Target: DUF3846 domain-containing protein, from Eubacteriales.

Target sequence: MTRCILIEPHKDAQIIFLEDTTYKTILSIIKGMIGRTPVAGMPNFYILADDEFLYKEGLEFNRRLDNYLFYGTLLVVNEDPDDPEAEGYISLTDEQVEWTMQNLGKAPDPSETPTEQEKMDYLKGAVSFYSF

Starting binder sequence: GKRELKQLYRYILYLIVEGKREGESPSILDQLDDLADRVRDMYGRVERGEASEAEASRAADAYIAELKAIQAQ

Predicted structure:
């Protein structure tokens, strides 16, 4: 059992326990091209999301973090620092869980939903940025 | 390589979204959609170990040339 955090649009973050964190299992949750977003100052800590979110109709806004806009289902994970090429992830630490609940825990107010122009500006910035 | 393919894919997605907002021709949008699909497929092949990094780099160069040709129309 691997402790992760599931964040669905319009819902508060939920601590979940996965039987495994294989690519197939993660894909069944994200349902798209899996992208990993690191968090500054948080080694081995990633927010997984669908990298095709801007292209797909029906993916709802989920969370803001720093300059990132996240759409669709999110999965927060911890990479094994001793075997980063191993299949899957290890349990989130208590510090990582606490950070996640503080920063991404609450579903945003509907007024926080990005406008179409904000979304386009984010897209433009993202293509002039290199992914992590 | 693989990183280059992912960056190119995201850029093409941006061009498609922008083009739809600005009323770009259906022919151009269709060409962009087709190219995006092929880039995504090649990226997937590299992810699964079915194509090498060298193969990915050559493909990316070809896809970039195609993209420039589409944009020049």
């Amino acid at each position: 059992m691997t402790r992760c955090i599931l964040i669905e649009p319009h819902k508060d973050a939920q601590i979940i326990f996965l039987e495994d964190t294989t690519y197939k299992t993660i894909l069944s949750i994200i349902k798209g091209m899996i992208g990993r977003t690191p968090v500054a100052g948080m080694p081995n800590f990633y927010i997984l999301a669908d990298d095709e979110f801007l292209y797909k109709e029906g993916l709802e806004f989920n969370r803001r973090l720093d300059n990132y806009l996240f759409y669709g289902t999110l999965l927060v994970v911890n990479e094994d620092p001793d075997d980063p090429e191993a299949e899957g992830y290890i349990s989130l630490t208590d510090e990582q869980v606490e950070w996640t609940m503080q920063n991404l825990g609450k579903a945003p107010d509907p007024s926080e939903t990005p406008t179409e122009q904000e979304k386009m500006d984010y897209l433009k910035g993202a293509v002039s940025f290199y992914s992590f | 390589g693989k990183r280059e393919l992912k960056q190119l894919y995201r850029y093409i997605l941006y061009l498609i979204v922008e083009g739809k907002r600005e009323g770009e021709s259906p022919s151009i949008l269709d060409q962009l959609d087709d190219l995006a699909d092929r880039v995504r497929d090649m990226y997937g092949r590299v992810e699964r170990g079915e194509a090498s990094e060298a193969e990915a780099s050559r493909a990316a160069d070809a896809y970039i040339a195609e993209l420039k040709a589409i944009q020049a129309q």

Every structure and binding effect here is computed, not measured.

## Design 1

The starting binder, the running best for now, has no reliably modelled position on the target, so its contacts are unknown. Do D33->F and A36->G, both in its second helix, leave predicted affinity intact?

Prediction: Yes, affinity is about the same. Trading a charge for a ring and removing a methyl group still leaves the binder without a settled position.

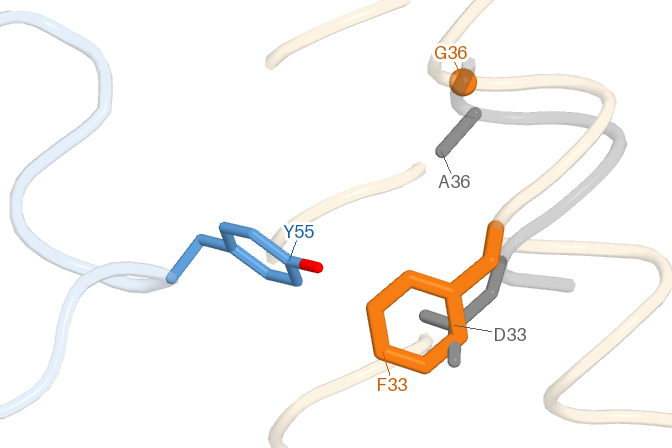
Binder swaps D33->F and A36->G with target Y55; close-ups show old side chains in gray, new ones in orange and target residues in blue. Dashes in these pictures mark polar contacts in a single prediction; only those that persist from model to model count as bonds in the text.

## Design 2

Binder R40 and Y43, in the second helix, have no known partners. Relative to the running best, would R40->N and Y43->F be expected to raise or lower binding?

Prediction: Lower it, most likely. A positive charge and a hydroxyl are gone, but without a trustworthy placement neither can be blamed.

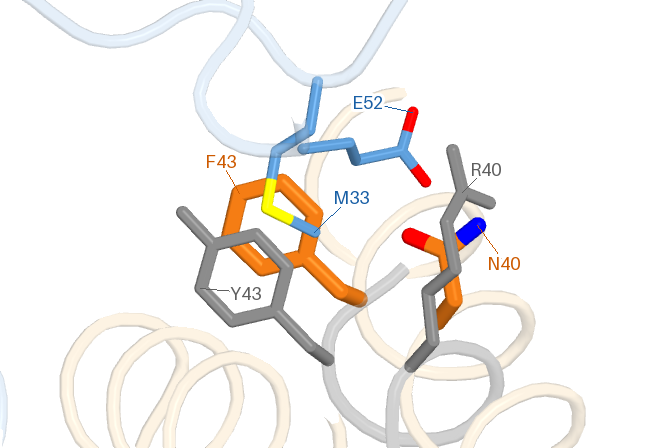
Binder swaps R40->N and Y43->F with target M33 and E52.

## Design 3

Binder Y9 and E18 sit in the first helix, their contacts unresolved. Which label fits the predicted effect of Y9->D with E18->M: beneficial, detrimental or neutral?

Prediction: Neutral. The swaps move a negative charge along the helix, and the binder's placement stays uncertain.

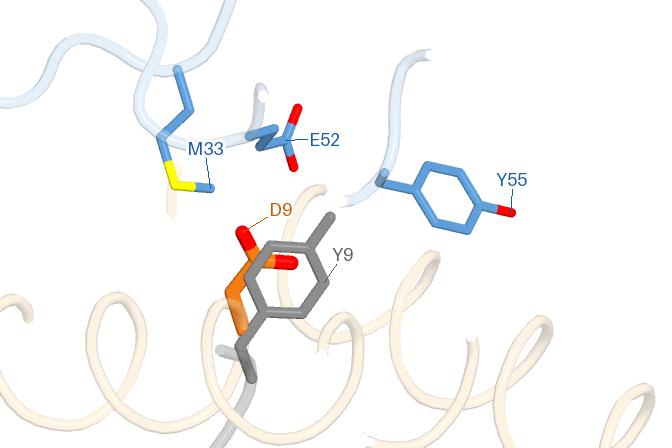
Binder swap Y9->D with target M33, E52 and Y55.

## Design 4

Binder K6 and Y14, in the first helix, have no established contacts. Does predicted affinity stay intact with K6->R and Y14->H?

Prediction: No, affinity drops. Arginine keeps the charge and histidine offers a smaller, more polar ring, but no dependable contacts emerge to explain the loss.

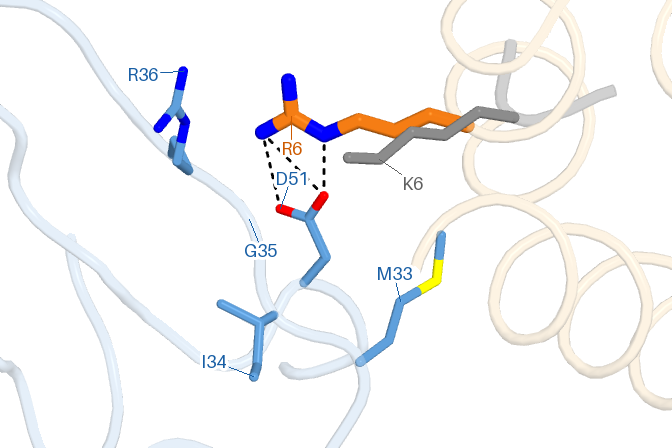
Binder swap K6->R with target M33, I34, G35, R36 and D51.

## Design 5

With the partners of binder K6 and Y14 still unknown, would K6->E and Y14->L be expected to raise or lower binding?

Prediction: Lower it, most likely. One swap reverses a charge and the other removes an aromatic ring. The binder remains unplaced, and either could be responsible.

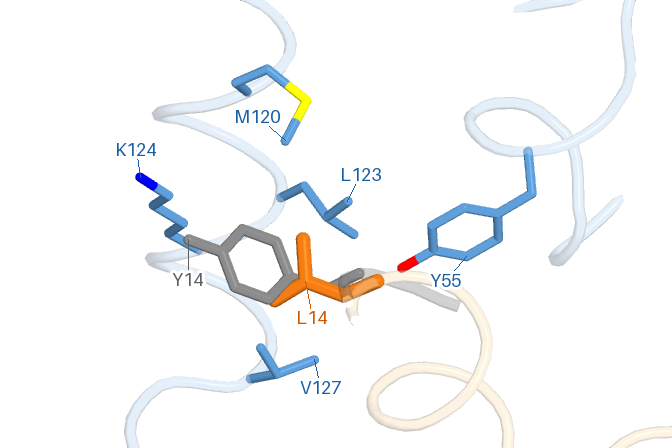
Binder swap Y14->L with target Y55, M120, L123, K124 and V127.

## Design 6

Binder R10 and R21 are first-helix residues with undetermined contacts. Is the pair R10->Y and R21->Y predicted to be beneficial, detrimental or neutral?

Prediction: Neutral. Replacing both positive side chains with aromatic ones produces no convincing interface.

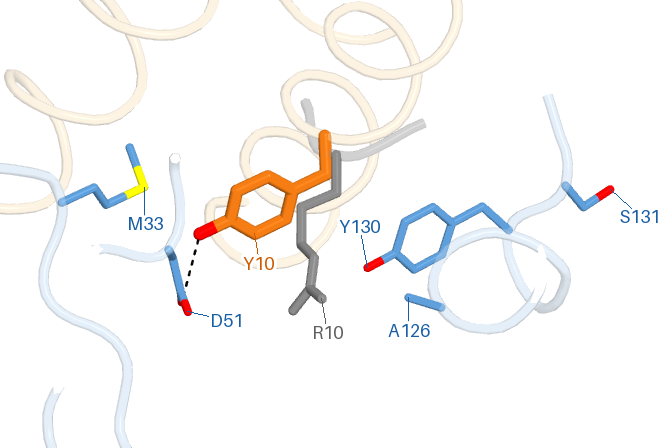
Binder swap R10->Y with target M33, D51, A126, Y130 and S131.

## Design 7

Neither binder E18, in the first helix, nor R40, in the second, has a known partner. Do E18->Q and R40->L preserve predicted affinity?

Prediction: No, affinity falls. The placement is still unclear, though this setback shares the loss of R40's charge with design 2.

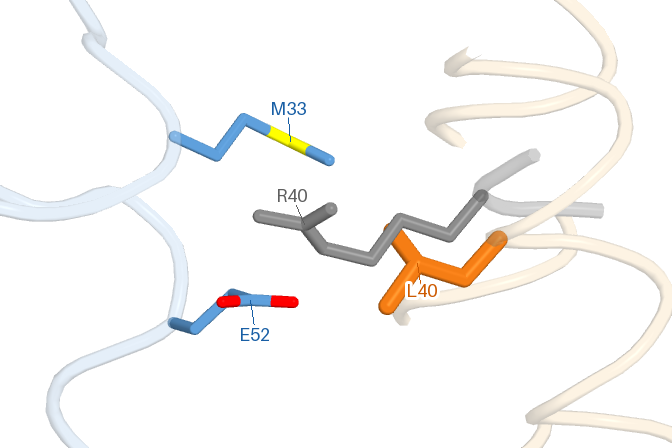
Binder swap R40->L with target M33 and E52.

## Design 8

What the first-helix tyrosines Y9 and Y14 touch is unresolved. Should Y9->F and Y14->F raise or lower the binder's modelled affinity?

Prediction: Neither; it likely stays unchanged. Each ring loses its hydroxyl, and the binder still finds no definite position.

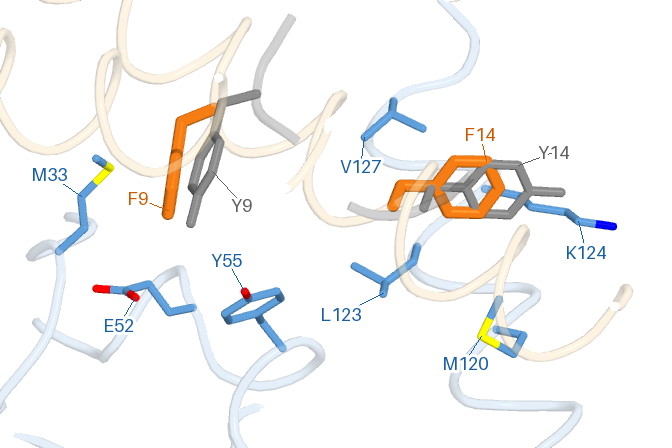
Binder swaps Y9->F and Y14->F with target M33, E52, Y55, M120, L123, K124 and V127.

## Design 9

Binder R3, early in the first helix, and R40, in the second, have no assigned contacts. Choose a predicted label for R3->N with R40->K: beneficial, detrimental or neutral.

Prediction: Neutral. The placement remains uncertain. Unlike asparagine and leucine, lysine keeps position 40 positive, which may be why it is tolerated.

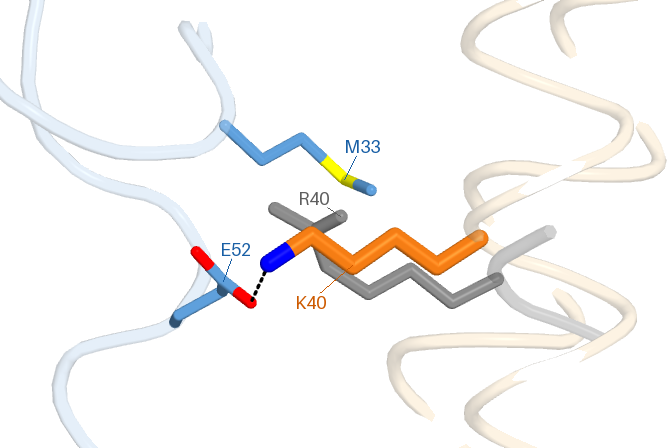
Binder swap R40->K with target M33 and E52.

## Design 10

Binder Y14, in the first helix, and K68, in the third, have no established partners. Do Y14->F and K68->H leave predicted affinity intact?

Prediction: No, affinity actually increases, and this becomes the running best. The binder now has a defined position, with F14 against target L123, K124 and V127, and H68 grazing target F132.

A ring without a hydroxyl plausibly suits this largely nonpolar stretch of target helix. Yet F14 brought no gain in design 8, so H68, or keeping Y9, may matter too.

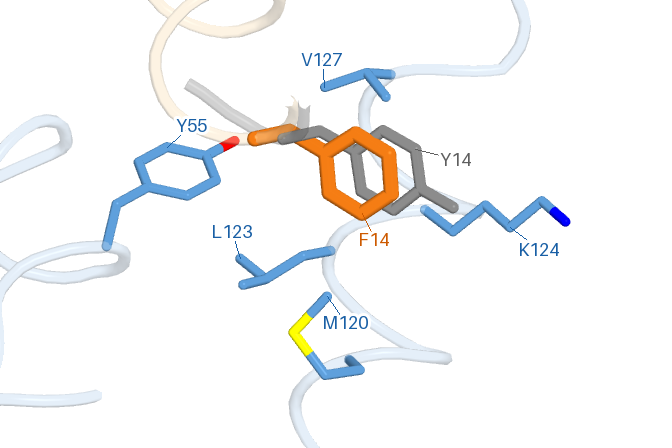
Binder swap Y14->F with target Y55, M120, L123, K124 and V127.

## Design 11

In the first helix, binder K6 lies against target M33, forms a salt bridge with D51 and hydrogen-bonds to the I34 backbone. Binder F14 rests on target L123, K124 and V127. Would K6->F and F14->M be expected to raise or lower binding?

Prediction: Lower it, most likely. The binder loses its defined position. Phenylalanine cannot make lysine's polar bonds, and flexible methionine lacks a ring's broad face, so either swap could remove an anchor.

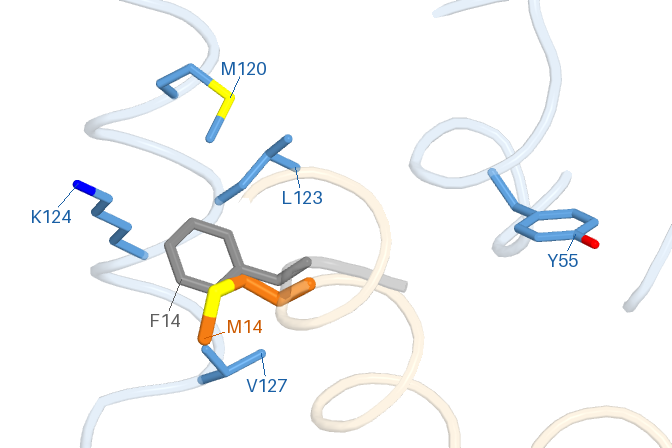
Binder swap F14->M with target Y55, M120, L123, K124 and V127.

## Design 12

Also in the first helix, binder R10 hydrogen-bonds to target Y130, and binder E18 leans on target M120. Are R10->I and E18->A together predicted to be beneficial, detrimental or neutral?

Prediction: Beneficial, and both carry forward in the running best. I10 nestles against target D51 and Y130, while A18 only brushes M120. Compact nonpolar packing may be worth more than the lost hydrogen bond, or removing a charge beside methionine may help; the effects are not separated.

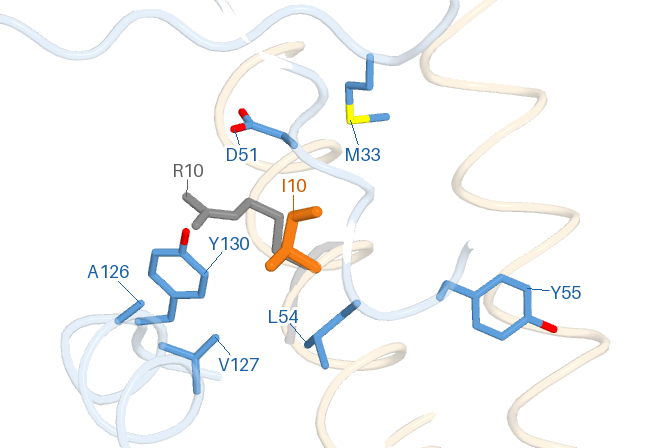
Binder swap R10->I with target M33, D51, L54, Y55, A126, V127 and Y130.

## Design 13

From the second helix, binder R40 contacts target M33 and forms a salt bridge with E52, while binder E47 skims target Y23. Does predicted affinity survive R40->L and E47->S?

Prediction: No, affinity drops. L40 hardly reaches target M33 and E52, and S47 has no lasting contact, although binder Y11 gains one with target Y130. The lost salt bridge is a likely cause, consistent with designs 2 and 7.

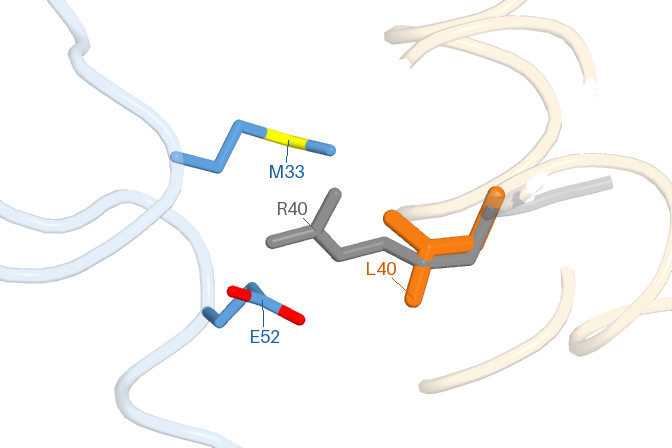
Binder swap R40->L with target M33 and E52.

## Design 14

Binder Y9, in the first helix, lies against target M33 and E52 and hydrogen-bonds to the latter. Binder E47 lightly touches target Y23. Would Y9->M and E47->I be expected to raise or lower binding?

Prediction: Lower it, most likely. M9 keeps the same neighbors without the hydrogen bond, I47 stays marginal, and binder R40 slips off target M33. Tyrosine's pairing of ring and hydroxyl may suit this partly greasy, partly acidic spot.

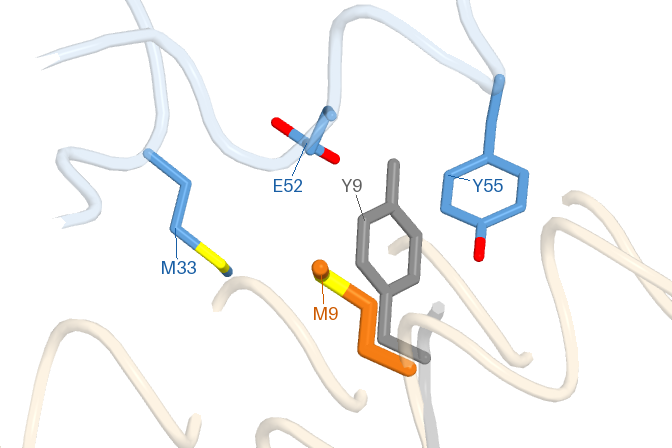
Binder swap Y9->M with target M33, E52 and Y55.

## Design 15

Binder A18 just reaches target M120, and binder R40 contacts target M33 and pairs with E52. Which predicted label suits A18->V with R40->Y: beneficial, detrimental or neutral?

Prediction: Detrimental. Y40 keeps target M33 but loses E52, and V18 makes no consistent contact. Binder F14 also leaves target M120, where it had settled. Binder Y11 gains target Y130, and binder R21 trades a hydrogen bond to target Q117 for a salt bridge with E116. These gains apparently cannot offset the losses, which again include position 40's charge.

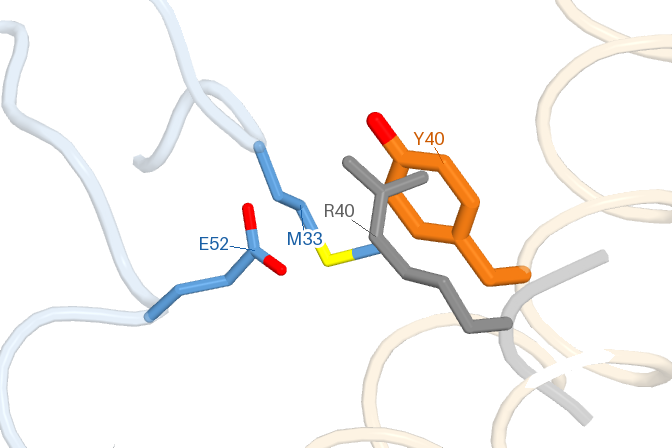
Binder swap R40->Y with target M33 and E52.

## Design 16

In the first helix, binder Q7 sits against target Y130 and F132, and binder I10 against target D51 and Y130. Do Q7->Y and I10->F leave predicted affinity intact?

Prediction: No, affinity drops. Y7 retains only target Y130. F10 shifts to target M33, D51, E52 and Y55, with a backbone hydrogen bond to Y55. Binder H68 gains a hydrogen bond to the target F132 backbone, while binder R40 loses target M33. The larger rings may disturb the fit around the target's tail despite reaching new neighbors.

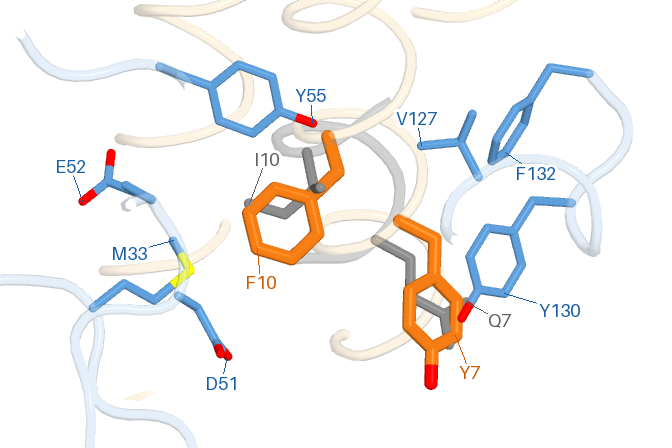
Binder swaps Q7->Y and I10->F with target M33, D51, E52, Y55, V127, Y130 and F132.

## Design 17

Binder Y9 touches target M33 and hydrogen-bonds to E52, while binder F14 covers target M120, L123, K124 and V127. Would Y9->R and F14->W be expected to raise or lower binding?

Prediction: Lower it, most likely by a large margin. R9 forms a salt bridge with target E52 but gives up M33, and W14 keeps its neighbors except M120. Binder L13 gains target E52, while binder K6 no longer presses against target D51. Tryptophan may be too bulky, or arginine a poor substitute for a ring beside methionine.

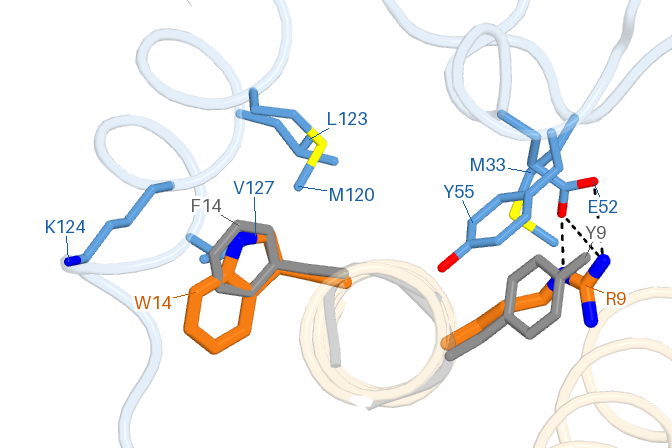
Binder swaps Y9->R and F14->W with target M33, E52, Y55, M120, L123, K124 and V127.

## Design 18

Binder D33, in the second helix, grazes target Y55, and binder L67, in the third, has no persistent target contact. Choose a predicted label for D33->E with L67->F: beneficial, detrimental or neutral.

Prediction: Beneficial, and both swaps join the running best. E33 still only grazes Y55, and F67 has no stable partner on the target. Binder H68 gains a hydrogen bond to the target F132 backbone, while binder R40 loses target M33. The benefit may be indirect, since glutamate favors helices more than aspartate does, but the contacts do not settle it.

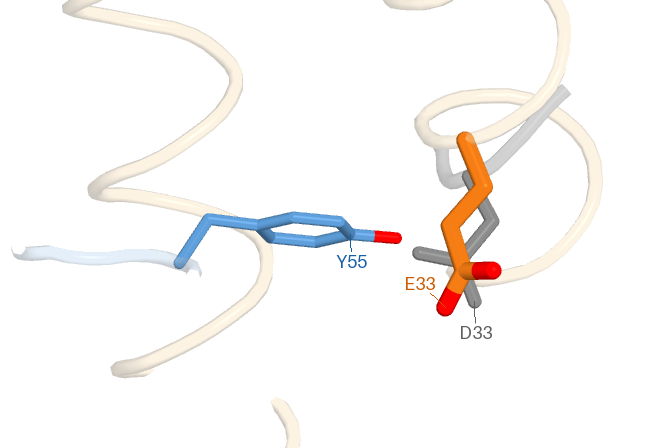
Binder swap D33->E with target Y55.

## Design 19

Binder E4, in the first helix, brushes target F132, and binder M42, in the second, has no regular target contact. Do E4->T and M42->F leave predicted affinity intact?

Prediction: No, affinity actually increases, making this the running best. T4 still only brushes F132, F42 makes no lasting target contact, and binder R40 regains target M33. A subtle adjustment of the helices is possible, but the swapped residues' contacts do not explain the gain.

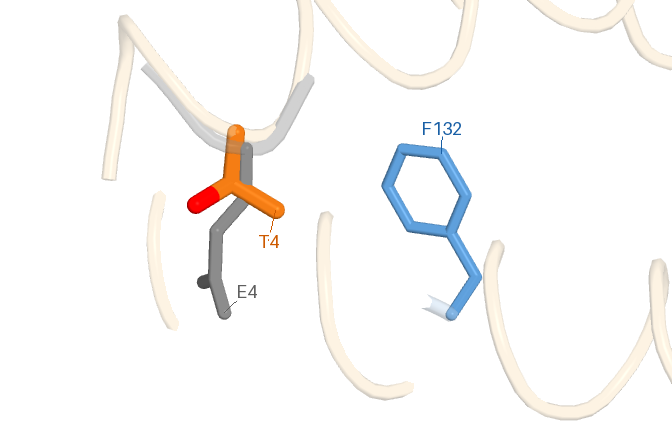
Binder swap E4->T with target F132.

## The overall best

Design 19 is the overall best, with a confidently modelled interface and far better predicted binding than the start. It carries E4->T, R10->I, Y14->F, E18->A, D33->E, M42->F, L67->F and K68->H.

Final binder sequence: GKRTLKQLYIYILFLIVAGKREGESPSILDQLEDLADRVRDFYGRVERGEASEAEASRAADAYIAEFHAIQAQ

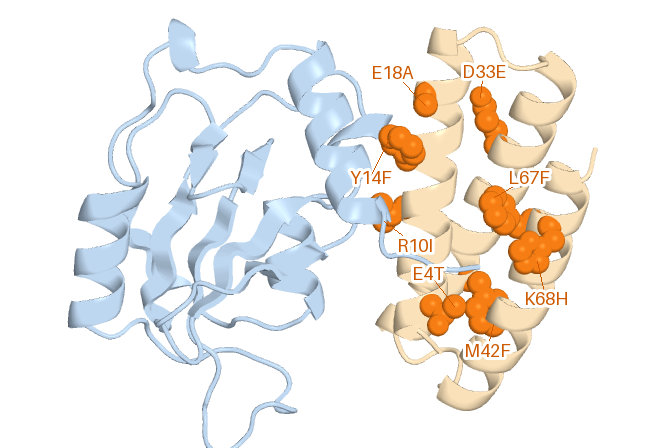
The whole final complex, with the target pale blue, the binder pale orange and side chains that differ from the start as orange spheres.

## What this target wants

The predictions favor a first helix that lays nonpolar side chains along the target. Binder F14 covers target L54, M120, L123, K124 and V127, supported by binder V17 on L54 and M120. Compact binder I10 meets target D51 and Y130, and binder L13 meets target E52 and Y55.

Around the target's acidic loop, they favor positive charges and hydrogen-bond donors. Binder K6 pairs with target D51 and the I34 backbone, while binder Y9 and R40 engage target E52. All of these, along with binder Y43, also lie against target M33. Farther out, binder R21 pairs with target E116, and binder E47 rests on target Y23.

The target's terminal F132 is surrounded by binder Q7, L8, Y11, I64, F67 and H68, a mostly nonpolar and aromatic group, with H68 hydrogen-bonding to its backbone.

Because every swap came in a pair, single-position advice is inferred. The predictions argue against removing the positive charge at binder position 6 or 40, replacing Y9 with methionine or arginine, putting large rings at 7 and 10 together, or exchanging F14 for methionine or tryptophan.